The target was a protein from Planctomycetota annotated as containing the N-terminal domain of the co-chaperone DjlA, and the sequence used may represent only one domain of it. Its binding site comprised a stretch of helix and loop rich in acidic residues, together with a neighbouring surface of mixed polar and hydrophobic character.

Target sequence: MADFPEPADERGDSAESCSDVPDGAAVFPLIPDELGIHPLLLAVIHAVVFFDGSDVEVINDAAANEALNYFATYLQRLRGPDLMRIREDMDCLIAFGKQEGWPKEEMQFLQGFLKEFGVGQGKVQQDVL

Starting minibinder, 94 residues: NEEVEELRKEVKKLKQIVKKVKKIAKKSKDKKKLKKVYKKLRVKIRRYKIKINFLLRKYGPDNPEVRKALESLMKILDELQQEIAELLLELAQQ

The predicted pose of the binder on its target:
Amino acid sequence: MADFPEPADERGDSAESCSDVPDGAAVFPLIPDELGIHPLLLAVIHAVVFFDGSDVEVINDAAANEALNYFATYLQRLRGPDLMRIREDMDCLIAFGKQEGWPKEEMQFLQGFLKEFGVGQGKVQQDVL
Amino acid sequence: NEEVEELRKEVKKLKQIVKKVKKIAKKSKDKKKLKKVYKKLRVKIRRYKIKINFLLRKYGPDNPEVRKALESLMKILDELQQEIAELLLELAQQ
């Protein structure tokens, strides 16, 4: 799934692209403020892309696994208005990516993100009363 | 549990895929292609582990048999994860 970063074809092109991103690091594009997307959602998406797509020289594998598990755990707590906002913002981000012509792999990641991280699928409260 | 049985089938398929990839890797000299394949498998394993943790929270407290099945699947995924991490480290050292 983490095909979002360019395959580590290791930029043979411009060296000034994306400032000082280390080789083997996966980076999600910067999103315009005008979209009004929740900044914490964007921060989490950037972090997930970084952990999923970066080489082992950049990120320790066990540490990334642990971090992603905690991301999912906390995201799964989203309920009510917060969950509604996140769903709407994800739809907005997906629409933006389609408008911008983002690669298929990036679109597949965004389209599957909430489901793959278990967002909005908790039943614990429904089973209590 | 339908979700657990579907997950069991997916993890079994993933285990077979990792086994085949390891056999092909012994013959392949294309390190860039191998790294790409290993990273995709790494992500897939991570997503299944996230789902298992979710199902453990959802069903585990009230369903000991479901909990045991999910923990067994997690052990398989831990082994696959270690295998992929070792393969990635081997490529990085070449």

All structures and effects described here were predicted by computation and assessed at the interface, and none was measured.

In the starting model, Lys35, Lys39, Arg42, Arg46 and Arg47 on the binder's second helix formed salt bridges across the target's Asp52, Asp55, Asp61 and Glu116. Farther along that helix, Ile50 lay against target Ala72 and Phe117, while Phe54 and Arg57 met target Gln76. The third helix reached target Asn65 through Gln81 and target Val56 through Leu88 and Leu89. Every replacement was made in the binder, and each candidate was compared with the parent sequence, meaning the best design up to that point.

## Candidate 1: Gln81→Asp

Gln81→Asp was predicted to impair binding severely and was not kept. The glutamine, on the third helix, had hydrogen-bonded to target Asn65, whereas the variant could not be placed reliably on the target. Aspartate is shorter, cannot donate a hydrogen bond and would bring negative charge near target Asp61, any of which may have contributed.

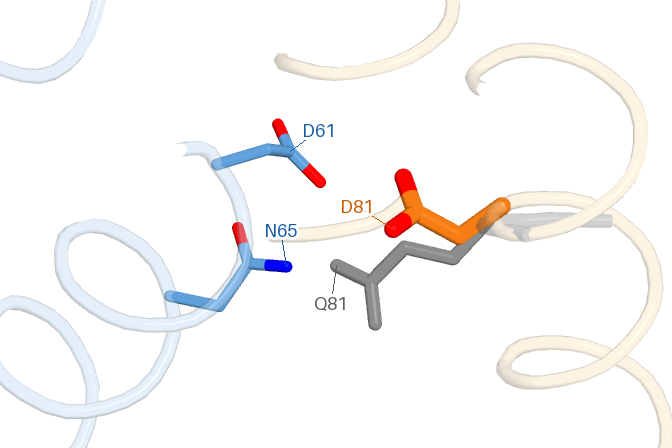
Gln81→Asp overlaid on the parent pose near target Asp61 and Asn65, with the old side chain in gray, the new one in orange and target residues in blue. These views use one predicted model apiece and draw its polar contacts as dashes; a bond that most other predictions lack is treated as absent in the text.

## Candidate 2: Lys58→Glu

Lys58→Glu came out ahead in the prediction and entered the parent sequence. Late in the second helix, the lysine had only grazed target Gln121, but the glutamate hydrogen-bonded to the backbone of target Lys123. A carboxylate can accept a bond from a backbone amide, as lysine cannot, which may account for the gain.

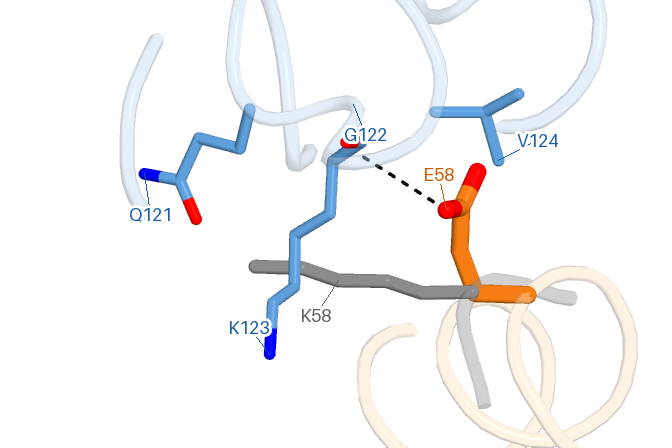
Lys58→Glu with target Gln121, Gly122, Lys123 and Val124.

## Candidate 3: Lys31→Leu

With Lys31→Leu, predicted binding was weaker, so the lysine stayed. Neither side chain at this second-helix position made lasting contact with the target. The binder nevertheless shifted, its Asn53 gaining a hydrogen bond and packing with target Asn69 while its Gln81 lost packing against target Asn65. The effect was presumably indirect.

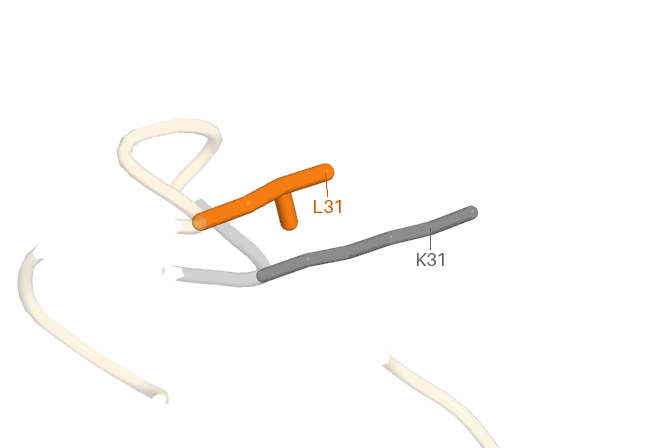
Lys31→Leu, with no target residue near enough to draw.

## Candidate 4: Lys40→Arg and Asn53→Asp

Together, Lys40→Arg and Asn53→Asp left predicted binding about the same and were not adopted. Both lay on the second helix. Position 40 had no persistent partner with either basic residue, and position 53 gave up only a marginal contact with target Asn69, so little at the interface changed.

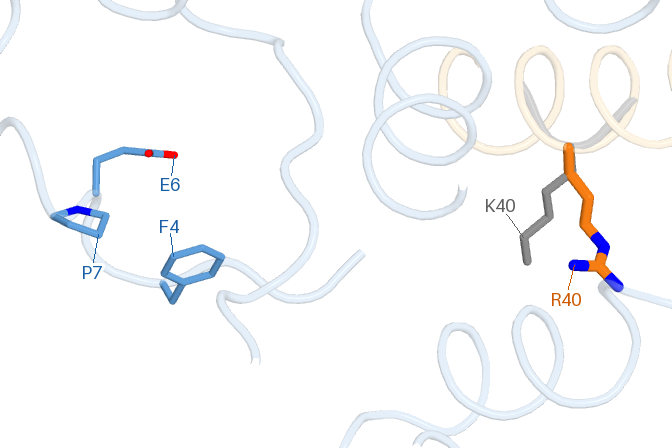
Lys40→Arg with target Phe4, Glu6 and Pro7.

## Candidate 5: Val43→Ser and Arg47→Phe

The predicted effect of Val43→Ser with Arg47→Phe was positive, and both were carried forward. In the middle of the second helix, Val43 had rested against target Asp52, and serine offered that residue a hydrogen bond instead. Phe47 gave up the arginine's salt bridges to target Asp52 and Glu116 but still packed against target Glu116 and Phe117. The backbone partner of binder Arg46 switched from target Phe51 to Asp52, and binder Lys39 and Gln81 lost some packing.

A hydroxyl beside a carboxylate and an aromatic ring beside a phenylalanine were both plausible sources of the gain, but this candidate did not separate them.

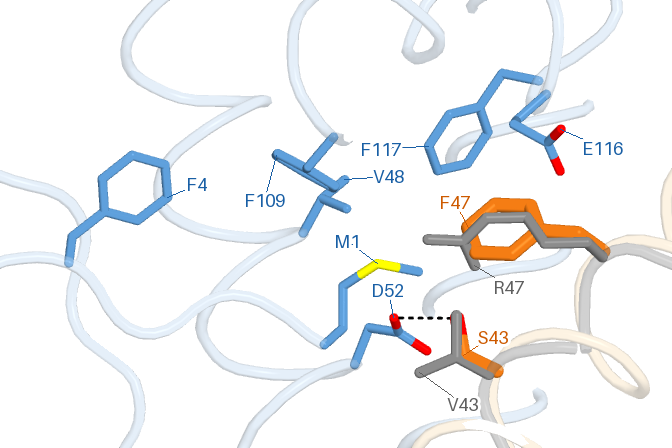
Val43→Ser and Arg47→Phe with nearby target residues, including Met1, Asp52, Glu116 and Phe117.

## Candidate 6: Tyr38→Leu and Ala69→Ser

The candidate carrying Tyr38→Leu and Ala69→Ser was predicted to bind better and became the parent sequence. Neither position, on the second and third helices respectively, engaged the target consistently before or after. Binder Arg42 lost its salt bridge to target Asp61, and the contacts did not explain the improvement.

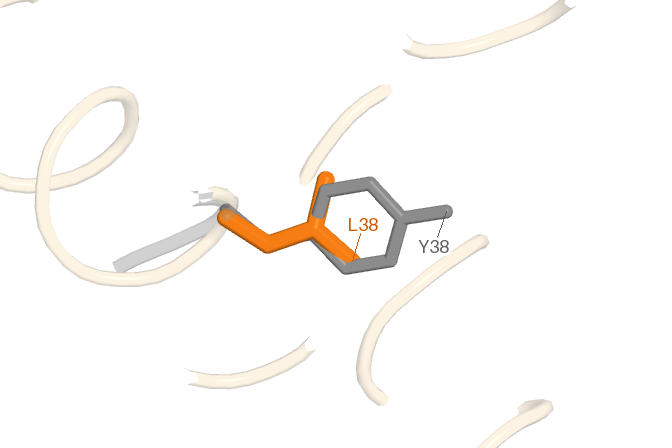
Tyr38→Leu, with no target residue within drawing distance.

## Candidate 7: Arg46→Lys and Leu88→Ile

Arg46→Lys with Leu88→Ile came out far behind in the prediction and was discarded. Arg46 had formed salt bridges with target Asp52 and Asp61 while also contacting Asn65 and Leu68. Lysine reached the same residues but lost the bridge to Asp52. Ile88 still lay against target Val56, and the contacts of binder Lys35, Lys39 and Arg42 were rearranged.

Arginine's broad guanidinium group may span the acidic pair better than a single amine, although the different branching of isoleucine could also have been costly.

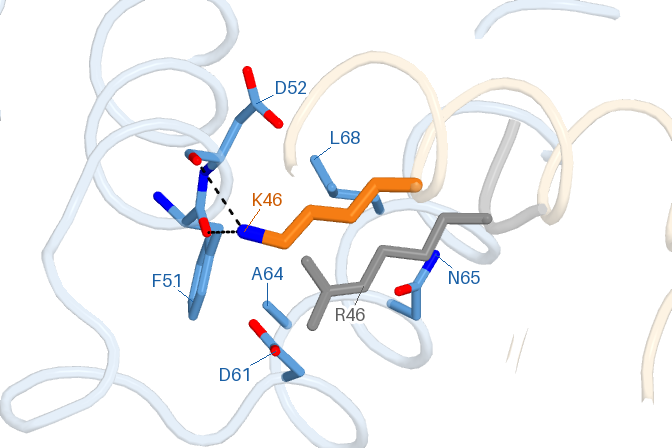
Arg46→Lys with target Phe51, Asp52, Asp61, Ala64, Asn65 and Leu68.

## Candidate 8: Lys39→Tyr and Arg57→Asn

Lys39→Tyr and Arg57→Asn had a strongly negative predicted effect, and neither was retained. Lys39 had made a salt bridge to target Asp55 and a hydrogen bond to the backbone of target Gly53. Tyrosine hydrogen-bonded to Asp55 and the Val56 backbone of the target but supplied no charge. Asn57, much shorter than arginine, lost the bond to target Gln76. Either loss could have mattered, and the return of the salt bridge from binder Arg42 to target Asp61 did not compensate.

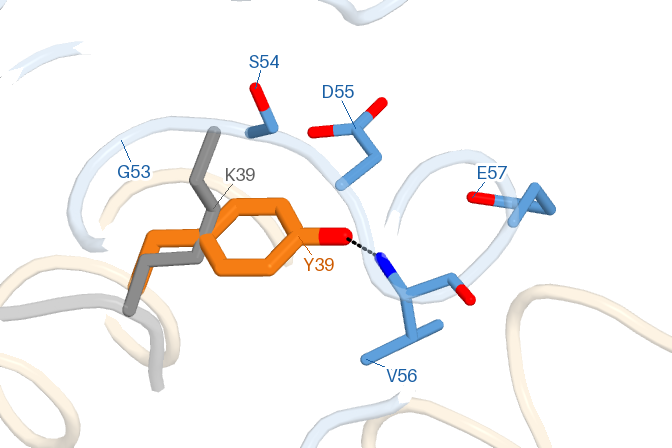
Lys39→Tyr with the target segment from Gly53 to Glu57.

## Candidate 9: Lys39→Glu and Arg42→His

After Lys39→Glu and Arg42→His, predicted binding was much weaker, and the parent sequence stood. Lys39 had paired with target Asp55, and Arg42 had hydrogen-bonded to the backbone of target Asp52 and Ser54. No dependable binding arrangement emerged for the variant. Glutamate would probably be repelled by this acidic stretch, and histidine, shorter and mostly neutral, may not reproduce the arginine's bonds.

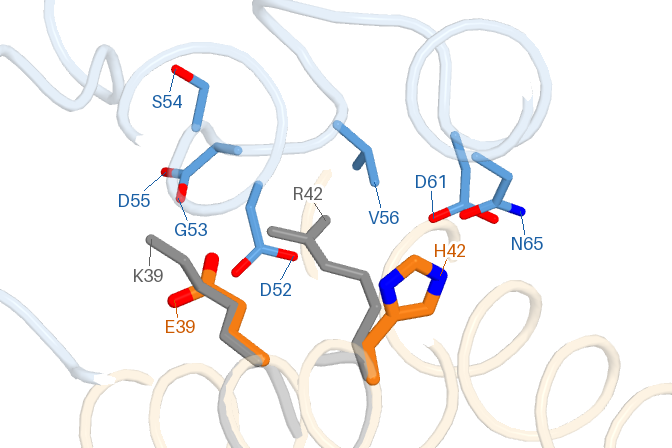
Lys39→Glu and Arg42→His overlaid on the parent pose, with target residues including Asp52, Ser54, Asp55 and Asp61.

## Candidate 10: Phe54→Gly and Tyr59→Phe

Phe54→Gly combined with Tyr59→Phe was predicted to bind far worse and was dropped. On the second helix, the Phe54 ring had covered target Gln76, Gln121 and Gly122, whereas glycine scarcely reached Gln76. Phe59 gained packing against target Gln126, where tyrosine had lacked a regular partner, and binder Phe47 and Arg57 added contacts with target Asp52 and Thr73, respectively. Lost aromatic packing and glycine's tendency to destabilize helices were likely causes, though neither replacement was tested alone.

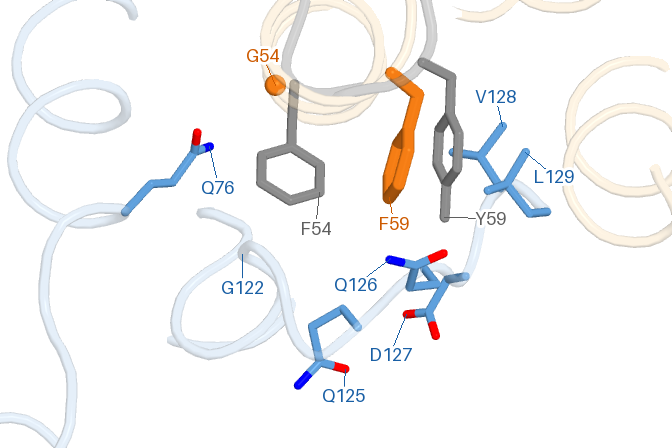
Phe54→Gly and Tyr59→Phe with target residues including Gln76, Gly122 and Gln126.

## Candidate 11: Lys39→Ala and Arg46→Ala

Lys39→Ala and Arg46→Ala were together predicted to impair binding greatly and were set aside. The original side chains had between them formed salt bridges to target Asp52, Asp55 and Asp61, and without them the binder's position was uncertain. Alanine has neither their charge nor their reach, suggesting that at least one of the pair anchored the complex.

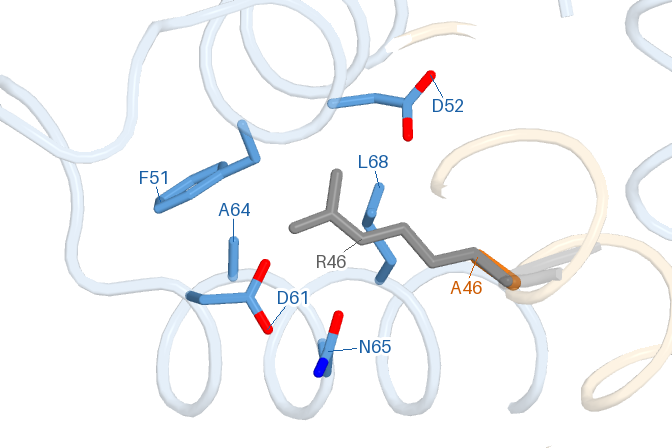
Arg46→Ala overlaid on the parent pose, with target residues including Asp52, Asp61, Asn65 and Leu68.

## Candidate 12: Lys49→Ile and Leu88→Glu

Lys49→Ile with Leu88→Glu fell far behind the parent sequence in the prediction and went no further. Position 49, on the second helix, went from no sustained contact to a glancing one with target Asn69. Glu88 still met target Val56, while binder Arg42 traded its backbone bond with target Asp52 for packing, and binder Asn53 bonded to target Asn69. Placing a carboxylate against a hydrophobic residue in an acidic loop seemed the likelier cause, but it was not isolated.

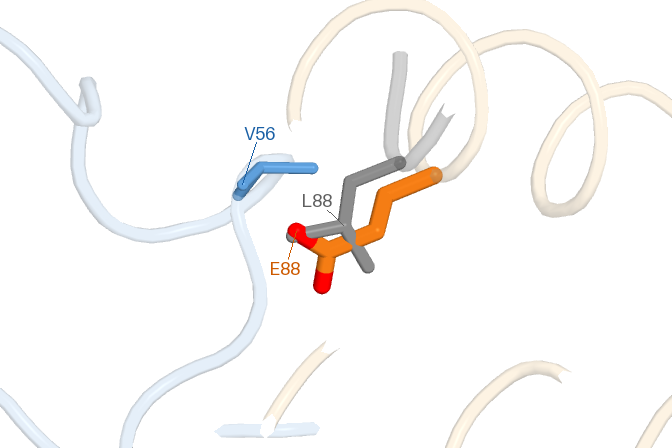
Leu88→Glu with target Val56.

## Candidate 13: Lys13→Ala and Lys32→Ala

Lys13→Ala and Lys32→Ala made little difference to predicted binding and were not carried forward. Lys13, on the first helix, had no stable target partner, and Lys32, on the second, only brushed target Glu6. Neither alanine engaged the target. Set beside candidate 11, this suggested that the placement of positive charge mattered more than its total.

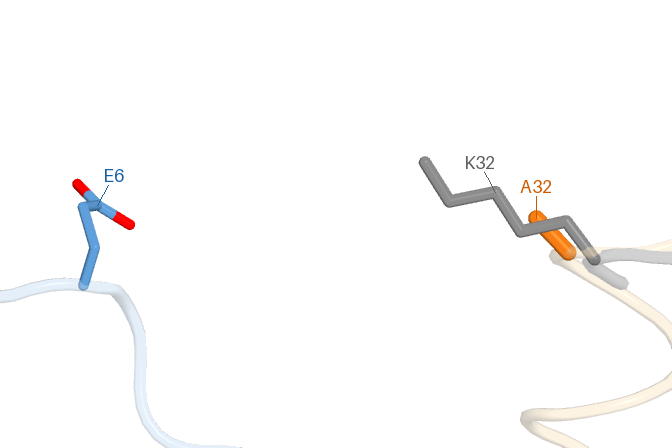
Lys32→Ala with target Glu6.

## Candidate 14: Arg57→Trp and Gln81→Thr

For Arg57→Trp with Gln81→Thr, the predicted effect was large and negative, leaving the parent sequence unchanged. Arg57 and Gln81 had hydrogen-bonded to target Gln76 and Asn65, respectively, and the variant yielded no trustworthy model of the complex. A bulky indole and a short, branched threonine may have been poor substitutes for long, flexible polar side chains.

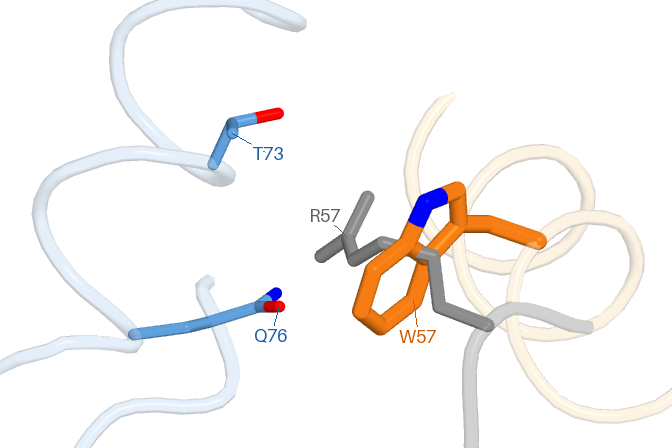
Arg57→Trp with target Thr73 and Gln76.

## Candidate 15: Phe47→Leu

The Phe47→Leu candidate was predicted to bind worse, so phenylalanine remained. Leucine preserved the packing against target Glu116 and Phe117, and binder Asn53 gained a hydrogen bond to target Asn69. Since position 47 kept its partners, the larger, flat ring probably fitted this patch better than an aliphatic group.

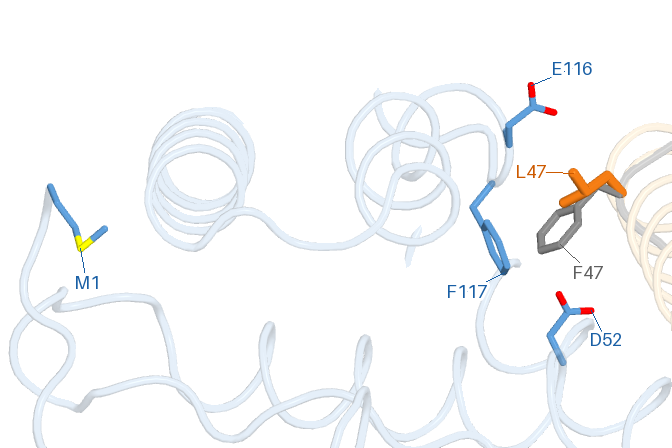
Phe47→Leu with target Met1, Asp52, Glu116 and Phe117.

## Candidate 16: Tyr59→Trp

Tyr59→Trp came out roughly level in the prediction and was not adopted. Neither ring held a contact with the target. Binder Glu58 regained its bond to the backbone of target Lys123, which had lapsed since candidate 2, suggesting that this bond was intermittent and of limited value by itself.

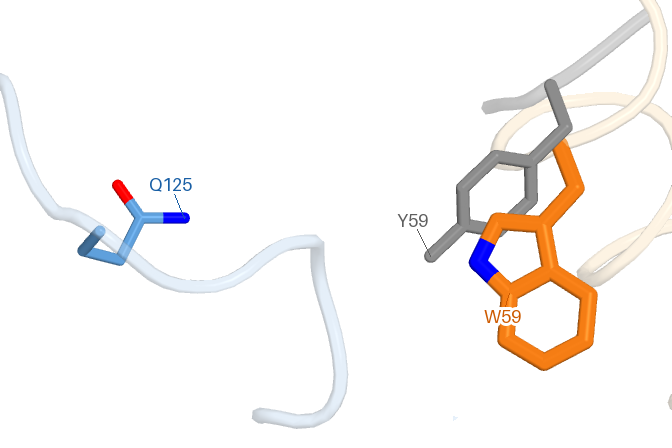
Tyr59→Trp with target Gln125.

## Candidate 17: Leu88→Ala

Leu88→Ala made predicted binding much weaker and was rejected. Alanine still touched target Val56, but a methyl group probably buried far less of it than leucine had. Binder Arg42 also lost its bond to the backbone of target Asp52. New salt bridges from binder Lys35 and Arg42 to target Glu57 and Asp61, respectively, did not make up the difference.

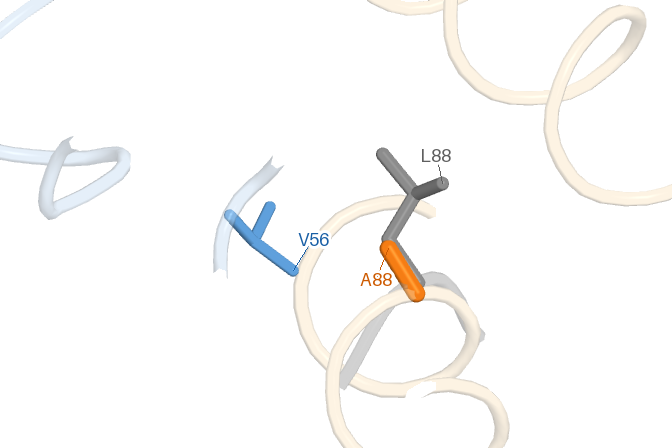
Leu88→Ala with target Val56.

## Final design and target preferences

The best design was candidate 6, which carried Tyr38→Leu, Val43→Ser, Arg47→Phe, Lys58→Glu and Ala69→Ser. It was predicted to bind far better than the starting design, and its interface was modelled with confidence.

Final sequence: NEEVEELRKEVKKLKQIVKKVKKIAKKSKDKKKLKKVLKKLRSKIRFYKIKINFLLREYGPDNPEVRKSLESLMKILDELQQEIAELLLELAQQ

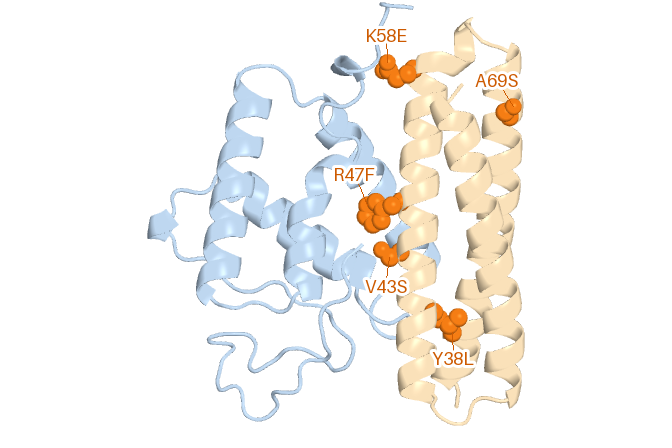
The final complex, with the target in pale blue, the binder in pale orange and side chains that differ from the start as orange spheres.

The predictions favored long, basic side chains facing the target's acidic stretch. Binder Lys35 and Lys39 paired with target Asp55, binder Arg42 held the adjacent backbone, and binder Arg46 spanned target Asp52 and Asp61. Neutral hydrogen-bonding groups completed this region, with binder Ser43 at target Asp52 and binder Gln81 at target Asn65, while binder Arg57 bonded to target Gln76 farther along.

The predictions also favored substantial hydrophobic side chains on either side of the charged region. Single replacements supported phenylalanine over leucine at binder position 47, against target Phe117, and leucine over alanine at position 88, against target Val56. Support for binder Phe54 came only from a paired replacement, and the packing residues Ile50 and Leu89 were never varied.

The predictions disfavored candidates that put acidic residues at binder positions 39, 81 or 88, shrank the hydrophobic contacts, or replaced Lys39, Arg42, Arg46 or Arg57, although much of this evidence came from paired changes. Extra polar contacts elsewhere did not rescue these candidates.